Side-chain replacements in a minibinder against a CMP/dCMP-type deaminase domain

The target is a CMP/dCMP-type deaminase domain-containing protein from Actinomycetes.

Target sequence: MSELTAHRAWSALELPWQHAIAMAWKSYRDGGVAVGAVVTDDAGTVLGSGRNQRFATAAPRGLLAHAEMEALAAMPDDKELARRTRLYTTLHPCPMCLGATVVARVGHLAFGAYDPTWLGIEQLPQLNDEVQRRWPTIAGPLPGPIGEWLAVLPCLNTKGTLVQAMQRVSPSRAQLAQTIAKALNNGDEPPDTPDLALDRVWDLLIDFSRPQGERG

Starting binder sequence: SSYRAKLYQHIYKNAVKSNDKIDLIFVIKSLKNQLKKAKESGDTEDAEALERIIKKLEDYYEKNF

Modelled complex:
């Protein structure tokens, strides 16, 4: 852990992850919920992207303005292509976005961090044969400090249901989010880019990610 | 060819519709990665198509951002 830097961790991310995180960061800087998503083909070519825009659009439409929905809206209506696509999202999809992923026939879902609000919703295929037939392969969460970063990001600008769920599931991560929010708002403008933000809060993420036996 | 041509047209339309500086930067990066692969495999037709779409997107970027 002492050898890993923010720069090396960022540079090691696949391009779709860097893209999705940059979109999440844009929503953070706009004062919104920091979630980003990207859809690629099986070769890694970006087909579309999205970010949470809950507060950029008047309710009730803003409540549906999730990153995954924007990214999926950019997909072509081509079943063969859809089954070869990969959806990258910084936070595990909610029930709406998970359903949209299934309906759109996305082949692969990669998520950065769990959303404590919706734990258990991957049981949907047990309830319906068509959901099971279309179910994507799923990878996630991302390990280490990057995974913790992605879990914290959507907590930074809001006191809503997600933060309340985080406080119940992991009070220590909820406290990490508060500490990181202070570090990002220390009188200066938030960093322009997500890698600069990651660098500013890296030591907090590393310390939190350290196995408990080594924290001593 | 027709699969790749449809893909590039779709990518262009989405990037222009998005009209987002950050999104466009990453879209261009992903296409440049594919261009590198096309050149390494000797797929000159695909490489030429990628060069054209990358130039169109870079021109769009310069004009709008």
């Amino acid at each position: 852990m002492s050898e890993l830097t923010a720069h090396r961790a960022w540079s090691a991310l696949e391009l779709p992850w860097q893209h999705a995180i940059a979109m999440a960061w844009k929503s953070y800087r706009d004062g919104g919920v920091a979630v980003g998503a990207v859809v690629t083909d099986d070769a890694g070519t970006v087909l579309g992207s999205g970010r949470n825009q809950r507060f950029a659009t008047a309710a009730p439409r803003g409540l549906l303005a999730h990153a995954e929905m924007e990214a999926l809206a950019a997909m072509p209506d081509d079943k063969e292509l859809a089954r070869r696509t990969r959806l990258y999202t910084t936070l595990h999809p909610c029930p709406m976005c998970l359903g949209a992923t299934v309906v759109a026939r996305v082949g692969h879902l990669a998520f950065g961090a769990y959303d404590p609000t919706w734990l258990g919703i991957e049981q949907l295929p047990q309830l319906n044969d068509e959901v099971q037939r279309r179910w994507p392969t799923i990878a996630g969460p991302l390990p280490g400090p990057i995974g913790e970063w992605l879990a914290v990001l959507p907590c930074l600008n809001t006191k809503g249901t997600l933060v309340q769920a985080m406080q119940r599931v992991s009070p220590s991560r909820a406290q990490l989010a508060q500490t990181i929010a202070k570090a990002l708002n220390n009188g200066d403008e938030p960093p322009d880019t997500p890698d600069l933000a990651l660098d500013r809060v890296w030591d907090l993420l590393i310390d939190f990610s350290r196995p408990q036996g080594e924290r001593g | 060819s027709s699969y790749r041509a449809k893909l590039y047209q779709h990518i262009y339309k989405n990037a222009v519709k998005s009209n987002d500086k950050i999104d466009l930067i990453f879209v261009i990066k992903s296409l440049k990665n594919q261009l590198k692969k096309a050149k390494e495999s000797g797929d000159t037709e695909d490489a030429e198509a990628l060069e054209r779409i990358i130039k169109k997107l870079e021109d769009y970027y310069e004009k709008n951002f």

Every complex described here is a computed model, and every binding outcome is a prediction drawn from such models, not a measurement.

R4A leaves predicted binding about where it starts. Arg4, in the binder's first helix, has no stable contact with the target in this model, and neither does alanine. The starting design remains the running best.

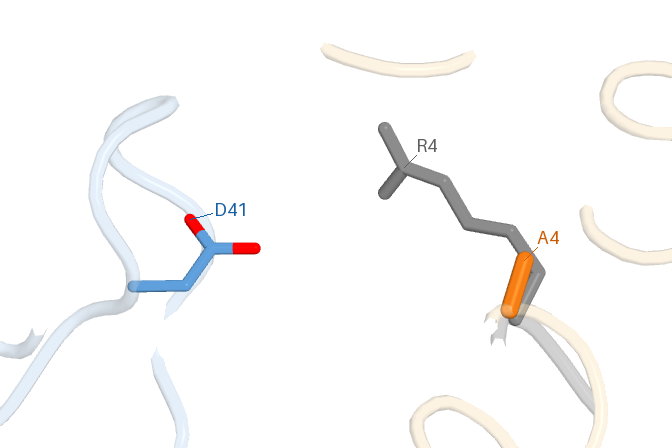
R4A is shown near target Asp41, with the old side chain in gray, the new one in orange and target residues in blue. Dashes in these pictures mark polar contacts in a single prediction; the text goes by what most predictions agree on, which may be fewer bonds.

Y3W also makes no appreciable predicted difference. Binder Tyr3 rests against target Leu81, and tryptophan does the same. The larger ring finds no new partner, and tyrosine stays.

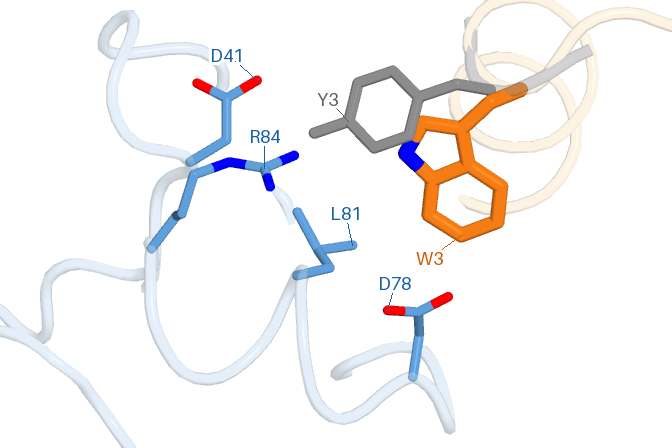
Y3W is shown with target Asp41, Asp78, Leu81 and Arg84.

F26E brings a large predicted loss. Phe26, in the binder's second helix, lies across a helical patch of the target formed by Leu15, Gln18, His19 and Ala22. Glutamate reaches only His19, and binder Lys29 also loses its contact with target Leu15. A flexible, charged side chain is probably a poor substitute for a broad ring on this partly nonpolar surface.

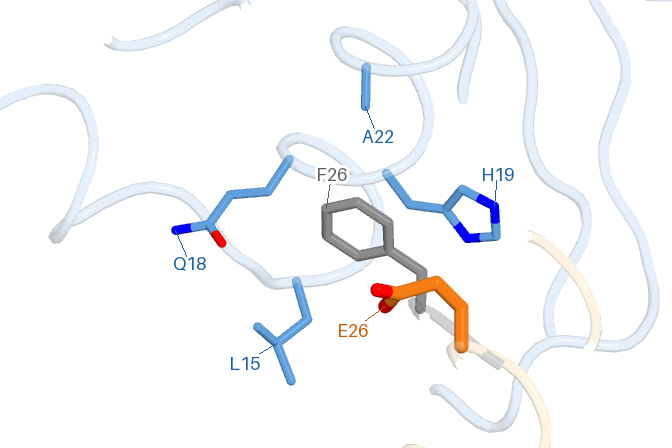
F26E is shown with target Leu15, Gln18, His19 and Ala22.

With F26Y there is a predicted gain. Tyrosine covers the same target residues as phenylalanine, preserving the ring's fit while adding a hydroxyl. No new hydrogen bond appears, so the contacts do not explain the gain. This variant becomes the running best.

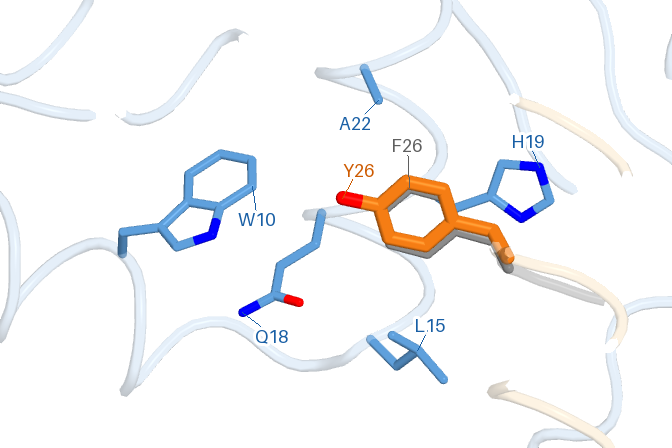
F26Y is shown with target Trp10, Leu15, Gln18, His19 and Ala22.

R4T gives neither a predicted gain nor a loss. In the running best, binder Arg4 now forms a salt bridge with target Asp41, whereas threonine makes no lasting contact. The bridge seems to contribute little, as is common for charge pairs exposed to water. Arginine is retained.

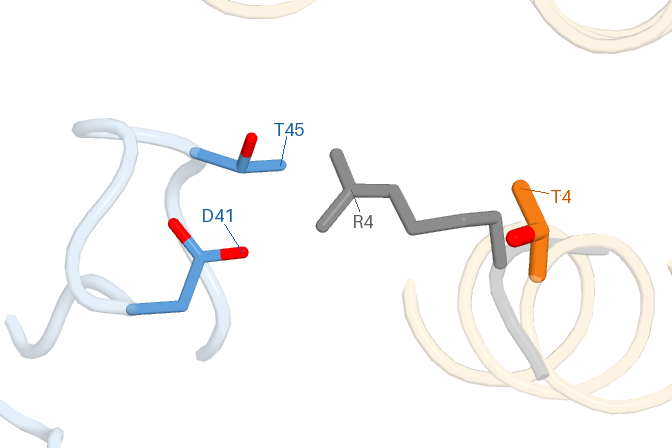
R4T is shown with target Asp41 and Thr45.

Q34I yields a predicted gain. Gln34, in the binder's second helix, hydrogen-bonds to the backbone of target Ala43 and touches Ala43 and Thr45 in the same loop. Isoleucine gives up the bond and sits against Ala43 and Gly44, where small residues may let a nonpolar side chain settle close to the backbone.

Contacts also shift elsewhere. Binder Asp20 gains a salt bridge with target Arg51, while binder Ile11 and Asn14 lose side-chain packing against target Leu47 and Ala74, respectively, and binder Lys37 loses its bond to the target's Ala43 backbone. The benefit may therefore not be purely local. Q34I joins F26Y in the running best.

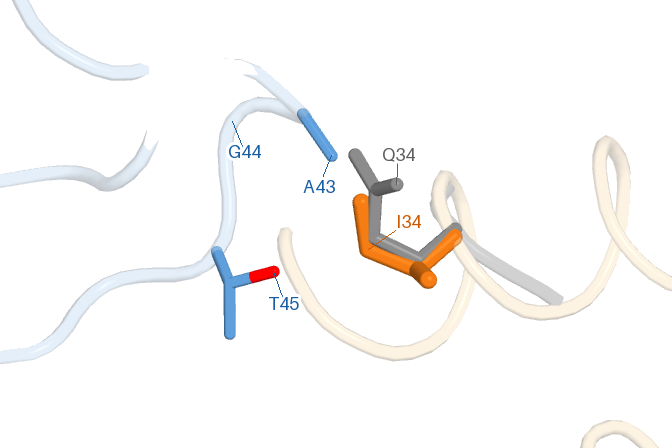
Q34I is shown with target Ala43, Gly44 and Thr45.

For N14R, the prediction is essentially unchanged. The amide of Asn14, in the binder's first helix, hydrogen-bonds to the backbone at target Leu47 and Ala74. Arginine instead lies along target Gly48 and Ala74 and bonds to Ser49, while binder Ile11 picks up a contact with target Thr45. The exchange appears roughly even, and asparagine stays.

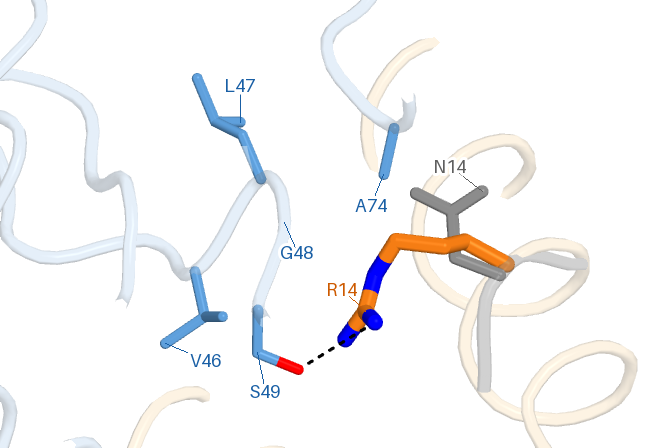
N14R is shown with target Val46, Leu47, Gly48, Ser49 and Ala74.

E48R has no clear predicted effect. Position 48 lies in the binder's third helix, and neither side chain engages the target, which probably explains why even a charge reversal is tolerated. The running best is unchanged.

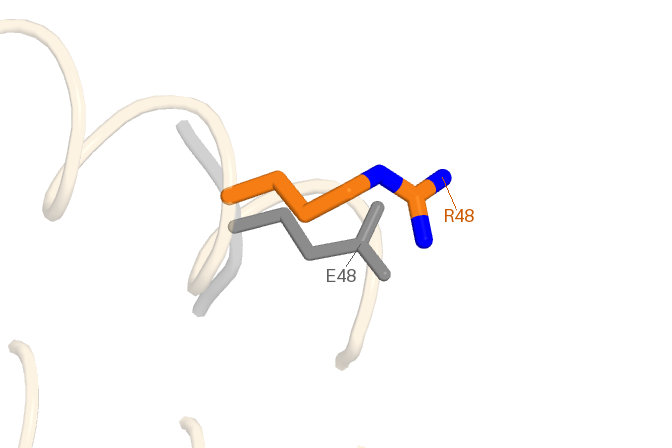
E48R is shown with no target residue close enough to be drawn.

A large predicted loss follows Y26N. Like glutamate, asparagine keeps only His19 of the target patch under the ring. Binder Ile22 and Asn33 gain contacts with target Lys26 and Leu15, respectively, but the first helix loosens: binder His10 loses target Ala74 and Pro76, and binder Asn14 loses its bond to target Leu47. Since asparagine is neutral, the shared problem is likely the missing ring more than charge alone.

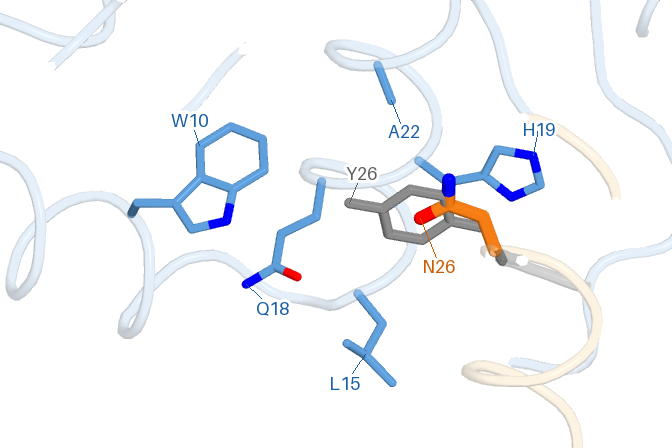
Y26N is shown with target Trp10, Leu15, Gln18, His19 and Ala22.

I11T produces a predicted gain. Ile11, in the binder's first helix, only grazes target Thr45 and Val46. Threonine is similarly branched but smaller, and its hydroxyl hydrogen-bonds to the Val46 backbone. It plausibly satisfies a polar group that isoleucine cannot.

Around it, binder Tyr3 gains a hydrogen bond to target Arg84, and binder Tyr8 and Val27 meet target Thr45 and Val46, respectively. Binder Leu7 and Tyr26 slip away from target Leu47 and Leu15, and binder Ser30 loses a bond to the target's Gly44 backbone. The running best now carries F26Y+Q34I+I11T.

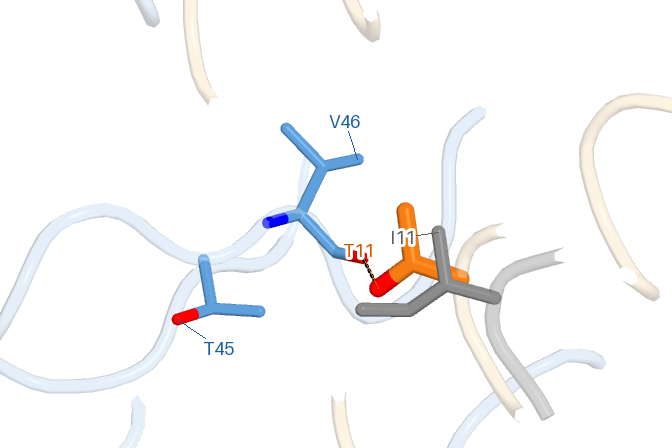
I11T is shown with target Thr45 and Val46.

R4Y holds predicted binding level. Binder Arg4 now has a hydrogen bond to target Thr45 as well as its salt bridge with Asp41, while tyrosine merely brushes target Asp41 and Asp42. Even with the added bond, arginine appears dispensable, though it stays in the running best.

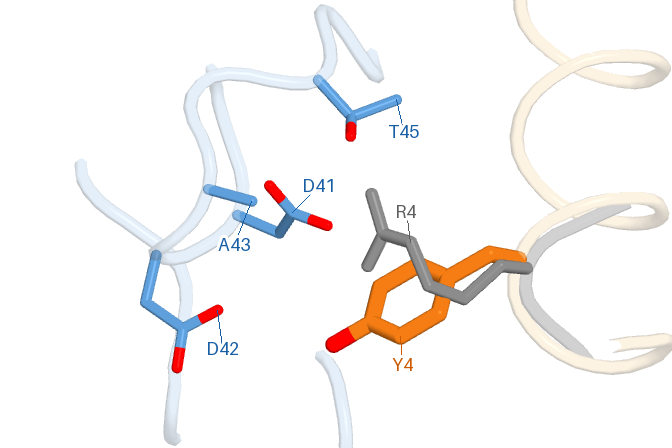
R4Y is shown with target Asp41, Asp42, Ala43 and Thr45.

T11L results in a predicted loss. Leucine touches target Thr45 but cannot hydrogen-bond to the Val46 backbone. The contacts of binder Tyr3, Tyr8 and Asn33 with target Arg84, Thr45 and Leu15, respectively, also disappear. Both isoleucine and leucine thus fare worse than threonine, suggesting that this position suits a small side chain able to hydrogen-bond. Threonine is kept.

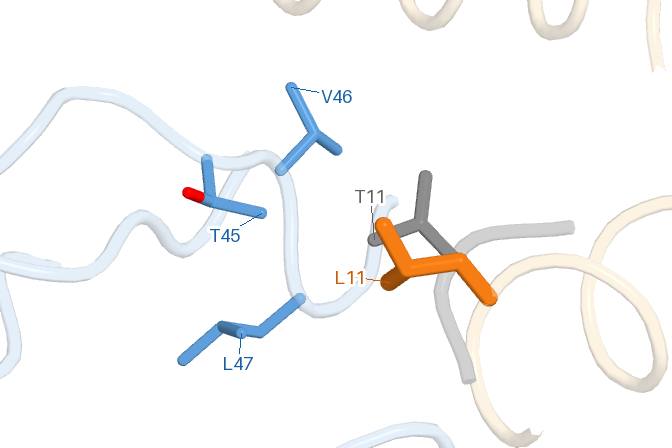
T11L is shown with target Thr45, Val46 and Leu47.

With R4K, no real predicted change emerges. Lysine preserves the positive charge but not arginine's contacts with target Asp41 and Thr45. Charge alone evidently does not hold the pairing together, and the replacement is not adopted.

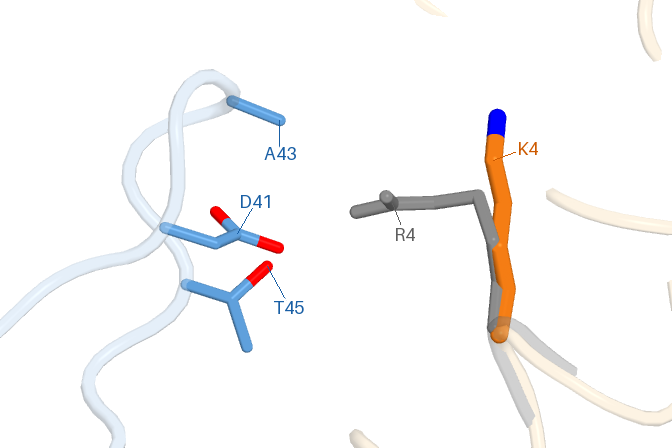
R4K is shown with target Asp41, Ala43 and Thr45.

L7I comes out even in predicted binding. Leu7, in the binder's first helix, is only loosely in touch with target Asp41, Thr45, Leu47, Pro76 and Leu81. Isoleucine settles against Thr45, but rearranging the same nonpolar bulk seems to add little, and leucine remains.

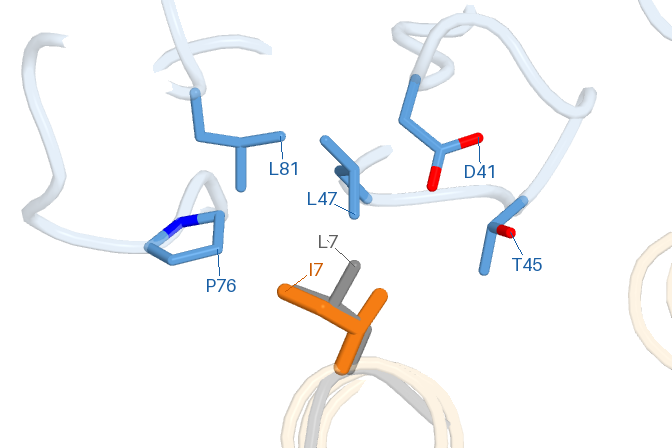
L7I is shown with target Asp41, Thr45, Leu47, Pro76 and Leu81.

R4L is neutral in the prediction. Leucine gives up arginine's bonds to target Asp41 and Thr45 and finds no stable contact of its own. Small, polar, aromatic, charged and nonpolar residues all perform alike at this binder position, so the running best stands.

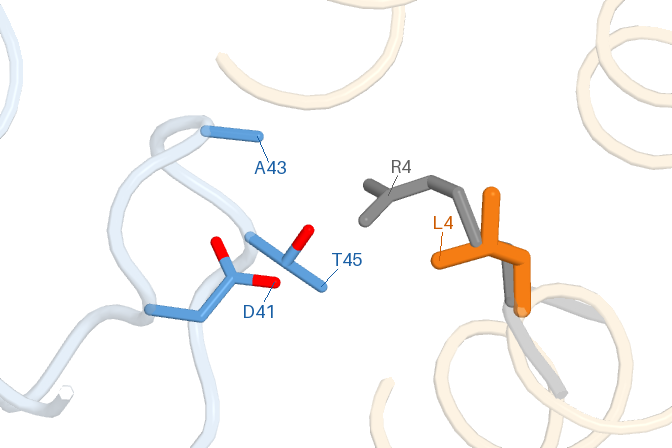
R4L is shown with target Asp41, Ala43 and Thr45.

I22D shows no meaningful predicted shift. Ile22, early in the binder's second helix, leans on target Ala22. Aspartate loses that contact and only skims target Lys26, without forming a salt bridge. The nonpolar contact is probably minor, and the replacement is not carried forward.

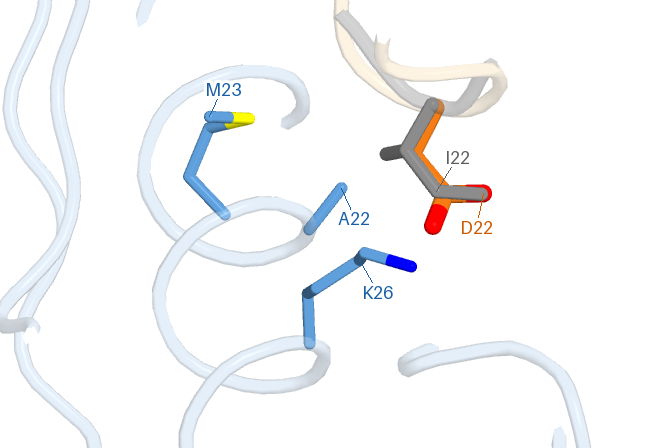
I22D is shown with target Ala22, Met23 and Lys26.

Predicted binding stays about the same with Y26H. Histidine's ring covers target Gln18, His19 and Ala22, just as tyrosine does in the running best. Binder Lys29 gains a hydrogen bond to target Gln18 and binder Ile22 reaches target Lys26, while binder Val27 loses target Val46. The site appears to accept a smaller, more polar residue if it is still a flat ring. Tyrosine stays.

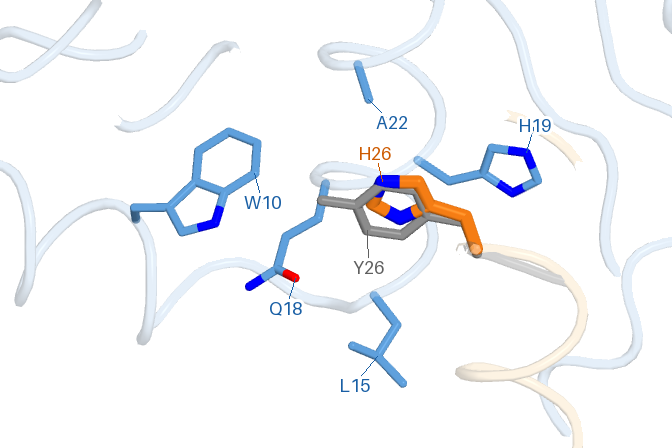
Y26H is shown with target Trp10, Leu15, Gln18, His19 and Ala22.

Y26R causes a large predicted loss. Arginine hydrogen-bonds to target Gln18 and touches Gln18 and His19, but leaves Ala22 uncovered. Binder Leu7 and Ile22 gain contacts, yet binder Tyr3, His10 and Asn14 lose theirs with target Arg84, Pro76 and Ala74, respectively. Length and a new hydrogen bond apparently cannot replace the ring. Every large loss at this position coincides with losing contact with target Ala22.

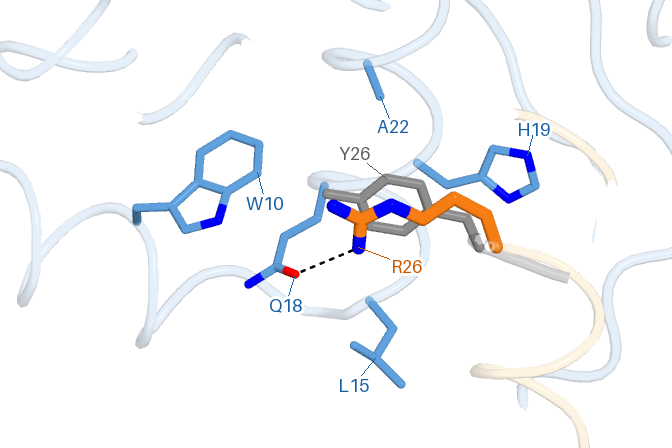
Y26R is shown with target Trp10, Leu15, Gln18, His19 and Ala22.

The best design overall carries I11T+F26Y+Q34I. It shows a large predicted gain over the start, and its interface is modelled with confidence.

Final binder sequence: SSYRAKLYQHTYKNAVKSNDKIDLIYVIKSLKNILKKAKESGDTEDAEALERIIKKLEDYYEKNF

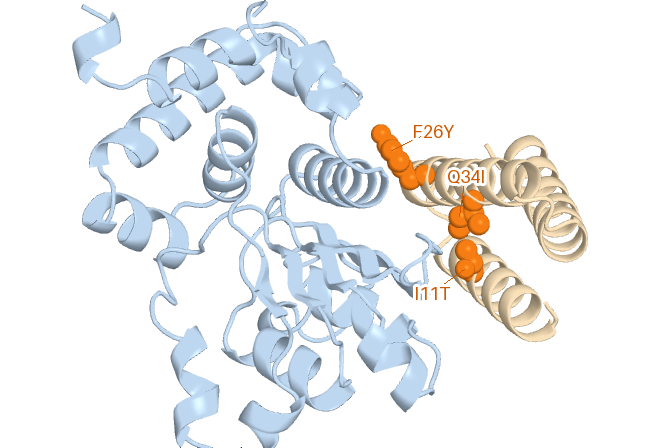
The whole final complex is shown with the target in pale blue, the binder in pale orange and the side chains that differ from the start as orange spheres.

For this target, the predictions favor above all an aromatic ring at binder position 26, lying over target Gln18, His19 and Ala22. Tyrosine does better than phenylalanine, and histidine roughly matches tyrosine. They also favor a small hydrogen-bonding residue, threonine, at binder position 11 beside the target's Val46 backbone, and a nonpolar isoleucine at binder position 34 against the target's Ala43 to Thr45 loop.

Supporting contacts in the model include binder His10 and Asn14 with the target backbone, binder Asp20 with target Lys26 and Arg51, and binder Asp23 with target His19 and Ser49. Of these binder residues, only Asn14 is varied, and arginine serves about as well. Binder positions 3, 4, 7, 22 and 48 tolerate the replacements tried without a predicted gain. The choices the predictions disfavor are glutamate, asparagine or arginine in place of the ring at position 26, and larger nonpolar side chains at position 11.